Antibody designs against a Pasteurellaceae ANR family transcriptional regulator

Target: MDEKEQKHKEVAEKAAETERNGDYEKAARYWTKASLLTAKSAEFNWCNARSQFCQRMATRPFTGASK

Starting Fv, with heavy (HC) and light (LC) chains each numbered sequentially: VH: QVQLPESGPRLVKPSETLSLTCSVSGESIISTDTLWTWIRQHPGKGLEWIGNIYDEEVINYSPSLKTRLTISIDTSKNQFYLRLNSATAADTAVYYCARNRLDQITPFTSAFLMDVWGQGTTVTVSS VL: DIVMTQSPLSLPVTPGEPASISCRSSQSLLHSNGYNYVDWYLQKPGQSPQLLIYLASNRASGVPDRFSGSGSGTYFTLKISRVEAEDVGVYYCMQNLQPNPTFGQGTKVEIK

Here is the predicted structure of the unmutated complex.
């Protein structure tokens, strides 16, 4: 496996784990980073869509702690 | 309003390093959703993508320039940079920086769009 | 790398008449999400490029509706329904499917 594609897999797994843990700000950055580590167009677009989703979740006020 | 002025020496001698700075104003260079991008245009010719940078770890280079090319970022100065080693006359061009921002078109579709460009700076490589 | 090939490379136009520019890609730009990842830029004389059309057919903010994009797979068209004097410049298509985007050669549109 290509070193860049191996890093893509690792970062994407980290993004998914971070998202499941509810840390959407960090997950968004990991998803964008993952998208930039693959030459596969489907993976590129999927990761960017997840990043945008996580960015919206990170700015939602439903946590109650944010003003 | 975001602006991306390019700066650097306008004349570079052959074999020396071509070095340019893009200064980002109107927003932070630290962004979840932006690739900071270099593009050039040779005299009388079309646009050529050079490379982009997301952060210190994620940098993409044009295959034709990769062996001579370094792109870097300084978040404290809100700037990103282009270094092209071993310059030749073939590197004479107008150099642009651009903001390549992730835009979500639908909940399942996104694209990086180059929506803001610098004014361009002409670099001439000659004796 | 995906090669983008434009036709024509030079397009003299008469104001008020339609204009059409084509772009072919060496590989399909159609993603499984149903979108074609091709964008169009205009570089007016003495200016930086500006985004006109993204994902084959979507107009960028502030772009007049006389500009339209169409096509799928490997063949794409930019049309100007009624050319105005301010539309002169060089038009570029670009594939945006891969992380390394590539531009077409450009089509110079000028008043004849």
């Amino acid at each position: 496996m290509d070193e860049k594609e191996q890093k893509h897999k690792e970062v994407a797994e980290k993004a998914a784990e971070t998202e499941r843990n509810g840390d959407y700000e960090k997950a968004a950055r990991y998803w964008t980073k993952a998208s930039l580590l693959t030459a596969k167009s489907a993976e590129f677009n999927w990761c960017n869509a997840r990043s945008q989703f996580c960015q919206r979740m990170a700015t939602r006020p439903f946590t109650g702690a944010s003003k | 309003q975001v602006q991306l002025p390019e700066s650097g020496p306008r004349l570079v001698k052959p074999s020396e390093t071509l070095s340019l700075t893009c200064s980002v104003s109107g927003e932070s260079i630290i962004s979840t959703d932006t690739l900071w991008t270099w593009i050039r245009q040779h005299p009388g010719k079309g646009l050529e993508w050079i490379g982009n940078i997301y952060d210190e770890e994620v940098i993409n280079y044009s295959p034709s320039l990769k062996t001579r090319l370094t792109i870097s970022i300084d978040t404290s100065k809100n700037q990103f940079y282009l270094r092209l080693n071993s310059a030749t006359a073939a590197d004479t061009a107008v150099y642009y920086c651009a903001r390549n921002r992730l835009d979500q078109i639908t909940p399942f579709t996104s694209a990086f769009l180059m929506d803001v460009w610098g004014q361009g700076t002409t670099v001439t490589v000659s004796s | 790398d995906i090669v983008m090939t434009q036709s024509p490379l030079s397009l003299p136009v008469t104001p008020g008449e339609p204009a059409s520019i084509s772009c072919r890609s060496s590989q399909s730009l159609l993603h499984s999400n149903g979108y074609n990842y091709v964008d169009w830029y205009l570089q007016k004389p003495g200016q930086s490029p500006q985004l006109l059309i993204y994902l084959a057919s979507n107009r960028a903010s502030g772009v007049p509706d006389r500009f339209s994009g169409s096509g799928s797979g490997t063949y794409f068209t930019l049309k100007i329904s009624r050319v105005e004097a301010e539309d002169v410049g060089v038009y570029y298509c670009m594939q945006n499917l891969q992380p390394n985007p590539t531009f077409g050669q450009g089509t110079k549109v000028e008043i004849k």

All structures and binding outcomes here are computed predictions, not assay results.

1. Q: HC Y54, in CDR-H2, rests against target R29, T32 and L36. Is HC Y54→Q a stronger or weaker binder than the starting design? A: Weaker, by prediction. The model gives no reliable placement for this design. Glutamine probably cannot replace the broad ring lying along the target helix.

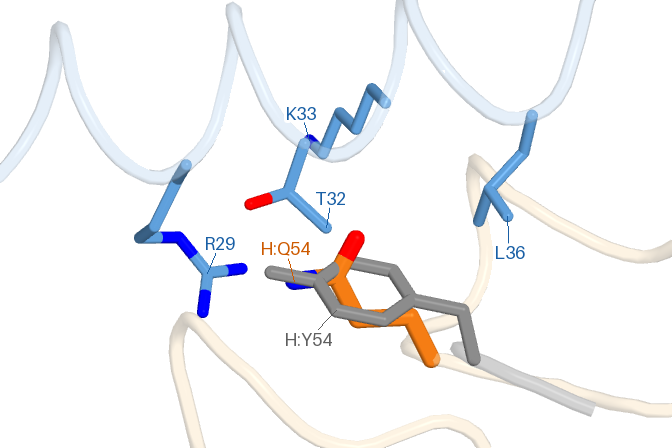
HC Y54→Q beside target R29, T32, K33 and L36, with the old side chain gray, the new one orange and the target's residues blue. Throughout, dashed lines are the polar contacts of just the one model drawn; the description keeps to bonds found in a majority of the models.

2. Q: Is HC Y54→V, replacing the same ring, worth making? A: Probably not; binding is predicted to fall. The pose is again uncertain. Valine is hydrophobic but short, which suggests that this site also needs reach or a flat surface.

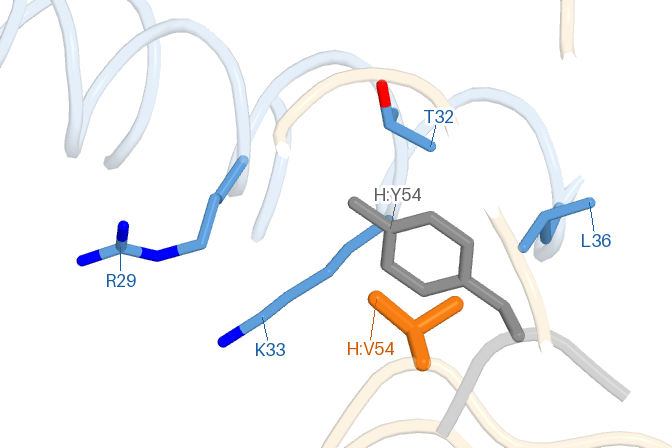
HC Y54→V beside target R29, T32, K33 and L36.

3. Q: HC T32, in CDR-H1, contacts target A28, R29 and Q55, with a backbone hydrogen bond to target T32. How does HC T32→N change binding? A: It leaves predicted binding about as is. Asparagine loses Q55 but keeps the rest, including the backbone bond, which likely depends little on the side chain.

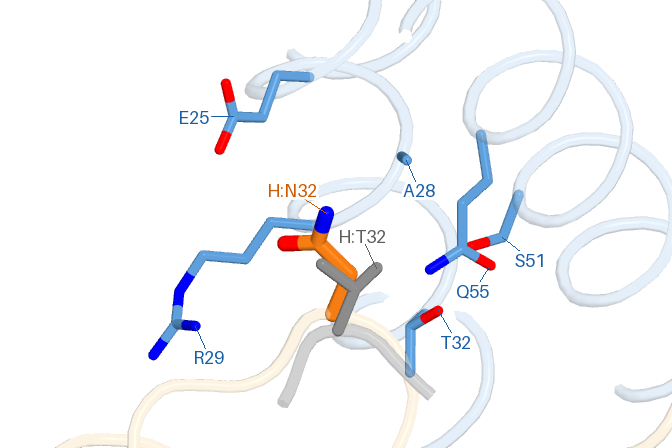
HC T32→N among target A28, R29, T32 and Q55.

4. Q: HC F108, in CDR-H3, has no consistent contact with the target. Does binding rise after HC F108→G? A: No, it stays roughly flat in the prediction. Glycine only grazes target N45, and the ring apparently contributed little. The starting design remains the working design.

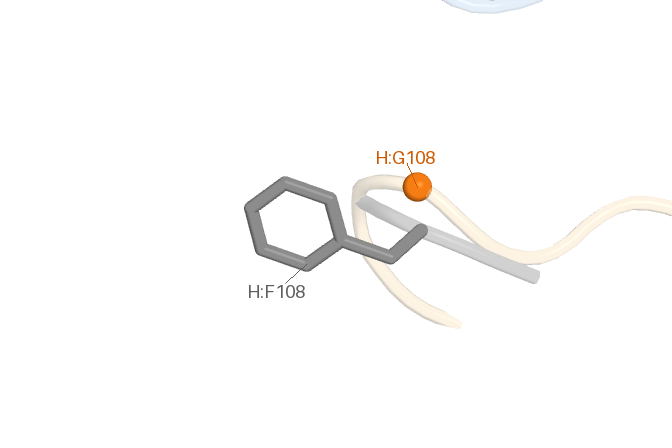
HC F108→G, with the old binder laid onto the new pose and no target residue near enough to draw.

5. Q: HC T32 sits against target A28, R29 and Q55, while HC F108 has no steady partner. Is HC T32→I + F108→H stronger or weaker than the working design? A: Stronger, as modelled, and both replacements are carried forward. Isoleucine keeps all of threonine's contacts, histidine brushes target N45, and LC Y37 loses its hydrogen bond to N45. A larger nonpolar side chain may fit better against A28 and the stem of R29, but neither replacement is tested alone.

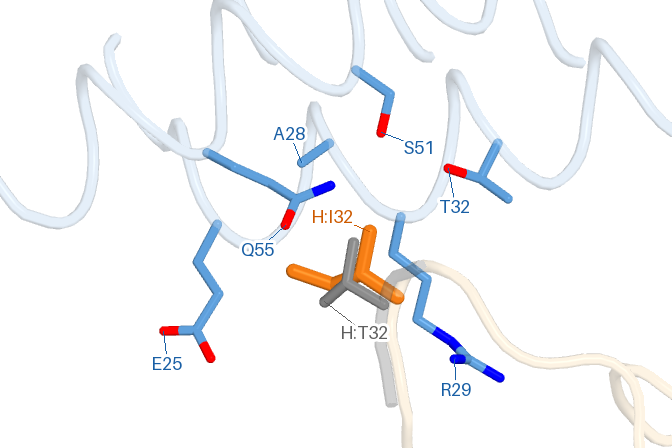
HC T32→I among target A28, R29, T32 and Q55.

6. Q: HC D33, in CDR-H1, only skims target T32, Q52 and Q55. Is HC D33→R worthwhile? A: Probably, yes. A gain in binding is predicted, and the arginine joins the working design. Its own contacts remain faint and do not explain the gain. Elsewhere, HC I30 meets target R29 and HC Q104 hydrogen-bonds to Q52, while HC S31 and S110 lose backbone bonds. A long hydrogen-bond donor may suit this polar patch better than a short acid.

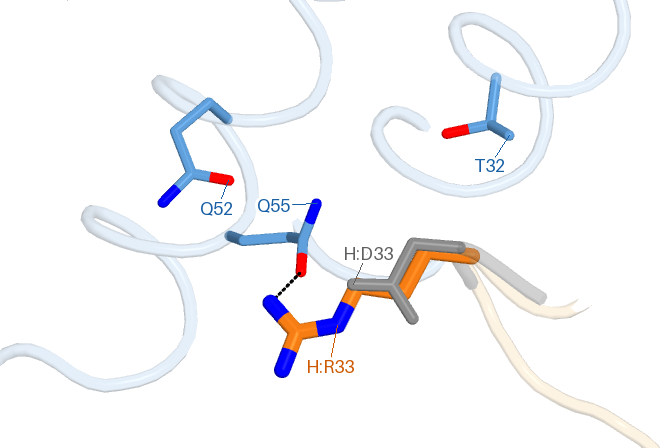
HC D33→R near target T32, Q52 and Q55.

7. Q: HC Y54 now hydrogen-bonds to the backbone of target R29 and lies against T32, K33 and L36, while HC D55 forms a salt bridge with K33. What does HC Y54→W + D55→N do to binding? A: It sharply erodes predicted binding. Tryptophan covers the same residues without the hydrogen bond, and asparagine gives up the salt bridge. HC E57 gains a bridge to target R29 but loses one to K7. The missing hydroxyl, the missing charge or both could be responsible.

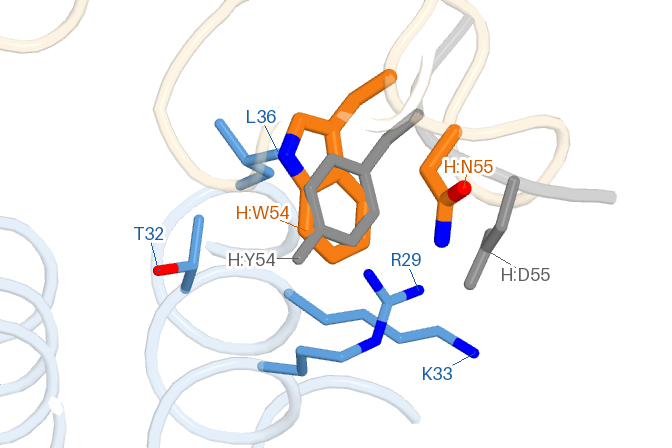
HC Y54→W + D55→N beside target R29, T32, K33 and L36.

8. Q: HC L102, in CDR-H3, leans on target N48. Does binding rise after HC L102→N? A: No, it is predicted to fall. Asparagine keeps N48 and adds hydrogen bonds to target Q52, but HC I30, Y54 and D55 each lose a contact. The new bonds may not repay the cost of taking an amide out of water and giving up leucine's nonpolar surface.

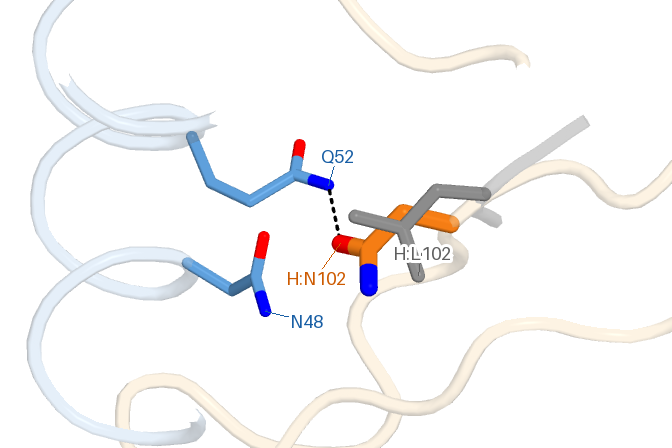
HC L102→N near target N48 and Q52.

9. Q: HC R33 lightly contacts target T32, Q52 and Q55, and HC Q104 lies against Q52 and hydrogen-bonds to it. Is HC R33→D + Q104→E stronger or weaker than the working design? A: Much weaker, in the model. Glutamate trades the hydrogen bond for a salt bridge to target R56, aspartate just reaches Q55, and HC I30, I32 and Y54 lose contacts with R29. Undoing design 6 probably accounts for part of the drop, so the glutamate cannot be judged separately.

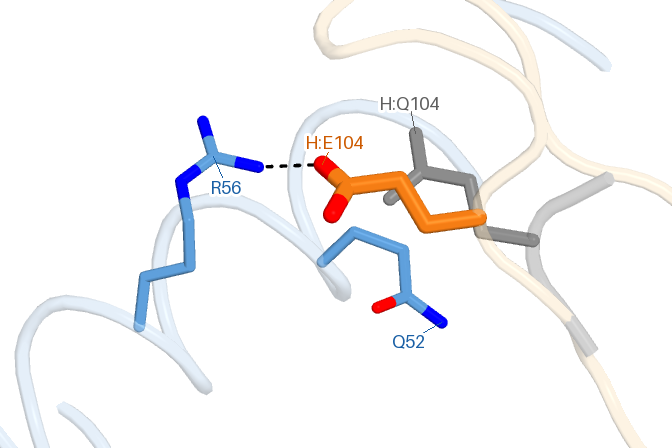
HC Q104→E near target Q52 and R56.

10. Q: LC P99, in CDR-L3, makes no lasting contact with the target. Is LC P99→R worth making? A: Probably, yes. Binding is predicted to improve, and this becomes the working design. Arginine hydrogen-bonds to the backbone of target L36 and T38, where a helix gives way to a loop, and HC S110 gains contact with F44. Helix ends often expose carbonyl oxygens, which would suit a long, positively charged donor.

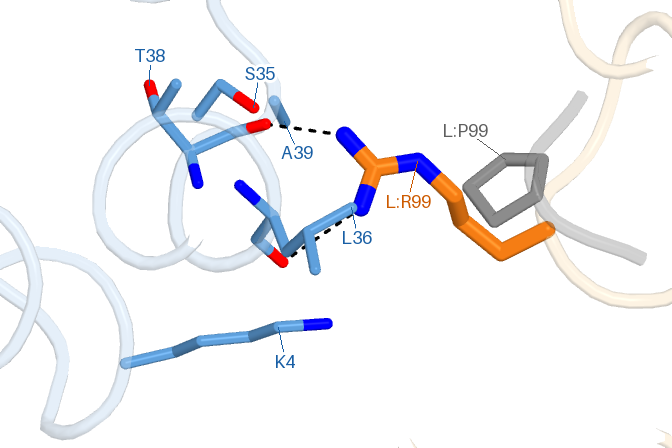
LC P99→R near target K4, S35, L36, T38 and A39.

11. Q: HC F112, in CDR-H3, nestles against target L36 and F44. How does HC F112→R affect binding? A: It erodes binding, according to the prediction. Arginine makes only a glancing contact with F44, and LC R99 loses its bond to L36. This hydrophobic patch likely prefers a ring to a charged group.

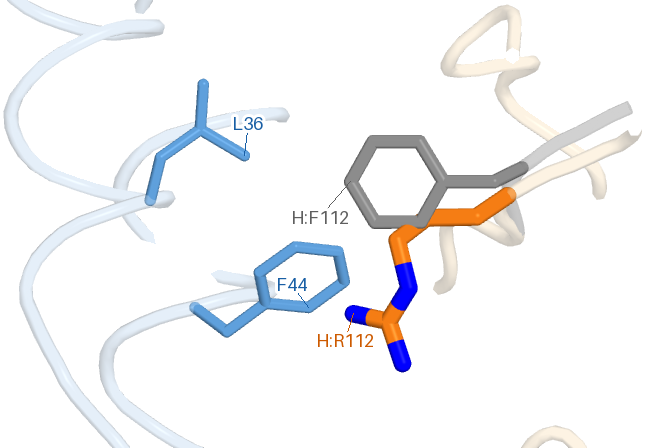
HC F112→R beside target L36 and F44.

12. Q: In the working design, HC R33 now hydrogen-bonds to target S51 and Q55 and rests on Q52, while HC T109 grazes N45. Does binding rise after HC R33→D + T109→V? A: No, computed binding falls steeply. Valine stays as peripheral as threonine, aspartate makes neither hydrogen bond, and HC E57 loses its salt bridge to target K7. Given design 6, the lost arginine is the likelier cause, though valine may contribute.

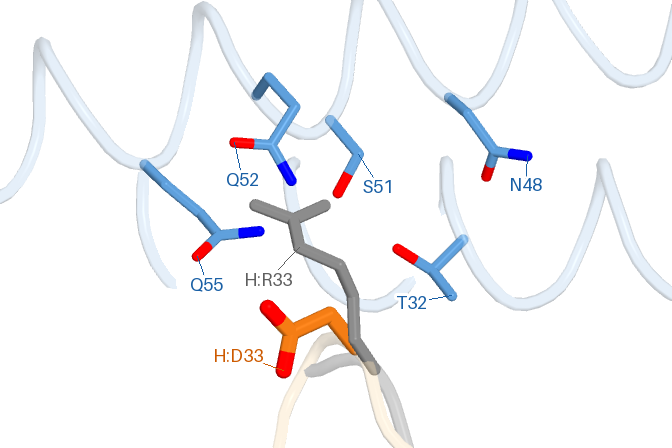
HC R33→D near target T32, S51, Q52 and Q55.

13. Q: HC I32 contacts target A28, R29 and Q55, next to HC R33 with its bonds to S51 and Q55. Is HC I32→L + R33→S stronger or weaker than the working design? A: Far weaker, by prediction. Leucine preserves isoleucine's contacts, but serine merely brushes target T32, and HC L102 and S110 come away from F44. Serine seems too short to do arginine's job, although the two replacements are not separated.

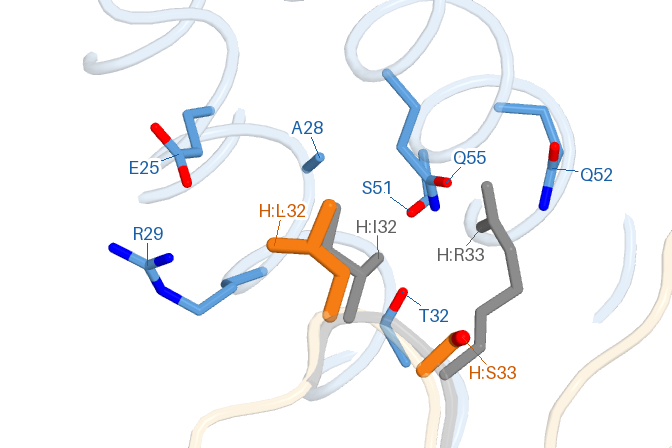
HC I32→L + R33→S among target A28, R29, T32, S51, Q52 and Q55.

14. Q: HC T109, in CDR-H3, has only marginal contact with target N45. Is HC T109→Q worthwhile? A: Not for binding; little change is expected, and threonine stays. Glutamine forms a hydrogen bond to N45, but at the edge of the interface such a bond may simply replace one with water.

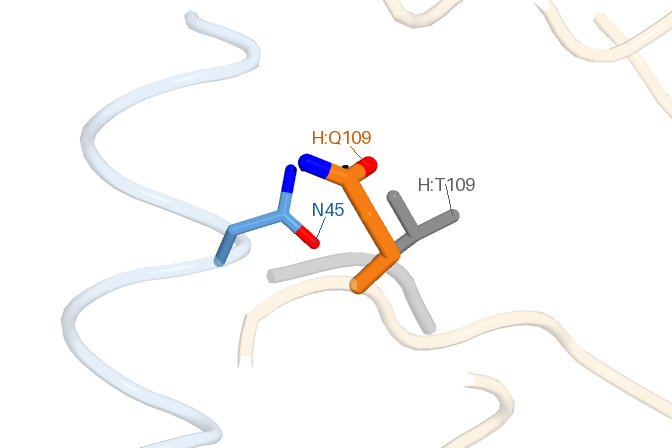
HC T109→Q beside target N45.

15. Q: HC L35, in CDR-H1, touches target L36, while HC S110 sits against F44 and makes a backbone hydrogen bond to N45. What does HC L35→Y + S110→T do to binding? A: It leaves modelled binding about as is, and neither is kept. Tyrosine finds no steady partner, and threonine holds F44 without the N45 bond. HC R33, L102 and F112 also lose a contact each, so the contacts do not explain the even result.

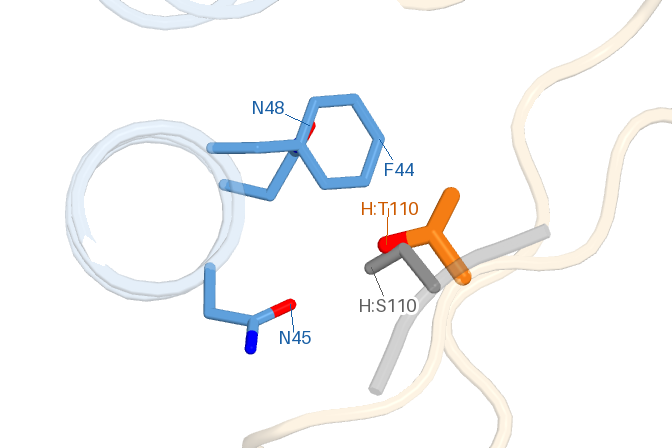
HC S110→T near target F44, N45 and N48.

16. Q: LC H31, in CDR-L1, now only skims target S41, while LC R99 bonds to the backbone of L36 and T38. Does binding rise after LC H31→G + R99→N? A: No, a large fall is predicted. Glycine still skims S41, asparagine makes neither backbone bond, and HC R33, D55 and E57 each lose a contact. Asparagine's shorter reach is a plausible cause, consistent with design 10, but glycine could also loosen its loop.

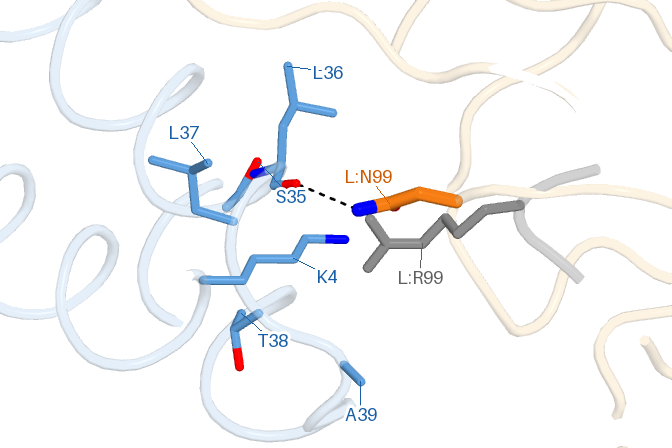
LC R99→N near target K4, L36, L37 and T38.

The best design overall is design 10, carrying HC T32→I + D33→R + F108→H and LC P99→R. It is predicted to bind far better than the starting design, with moderate confidence in the modelled interface.

Final sequence: VH: QVQLPESGPRLVKPSETLSLTCSVSGESIISIRTLWTWIRQHPGKGLEWIGNIYDEEVINYSPSLKTRLTISIDTSKNQFYLRLNSATAADTAVYYCARNRLDQITPHTSAFLMDVWGQGTTVTVSS VL: DIVMTQSPLSLPVTPGEPASISCRSSQSLLHSNGYNYVDWYLQKPGQSPQLLIYLASNRASGVPDRFSGSGSGTYFTLKISRVEAEDVGVYYCMQNLQRNPTFGQGTKVEIK

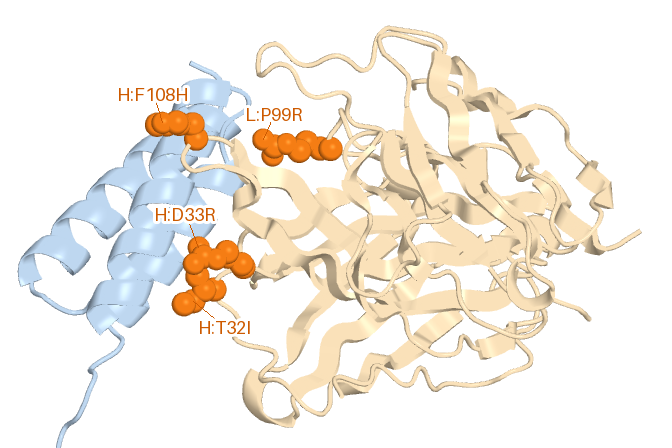
The whole final complex, with the target pale blue, the binder pale orange and the side chains that differ from the start as orange spheres.

For this target, the predictions favor two long, positively charged donors: arginine at HC 33, facing target S51, Q52 and Q55, and arginine at LC 99, reaching the backbone of L36 and T38. They also favor HC Y54 along the helix from target R29 to L36, HC F112 on L36 and F44, and nonpolar HC L102 against F44 and N48. Acidic HC D55 and E57 pair with target K33, and HC I32 covers A28 and R29, though their separate contributions are untested. HC 108 and 109 appear more tolerant.

The predictions argue against short side chains in place of either arginine, glutamine or valine at HC 54, arginine at HC 112 and asparagine at HC 102. An extra hydrogen bond or salt bridge is not in itself a sign of better predicted binding, especially when established contacts are lost.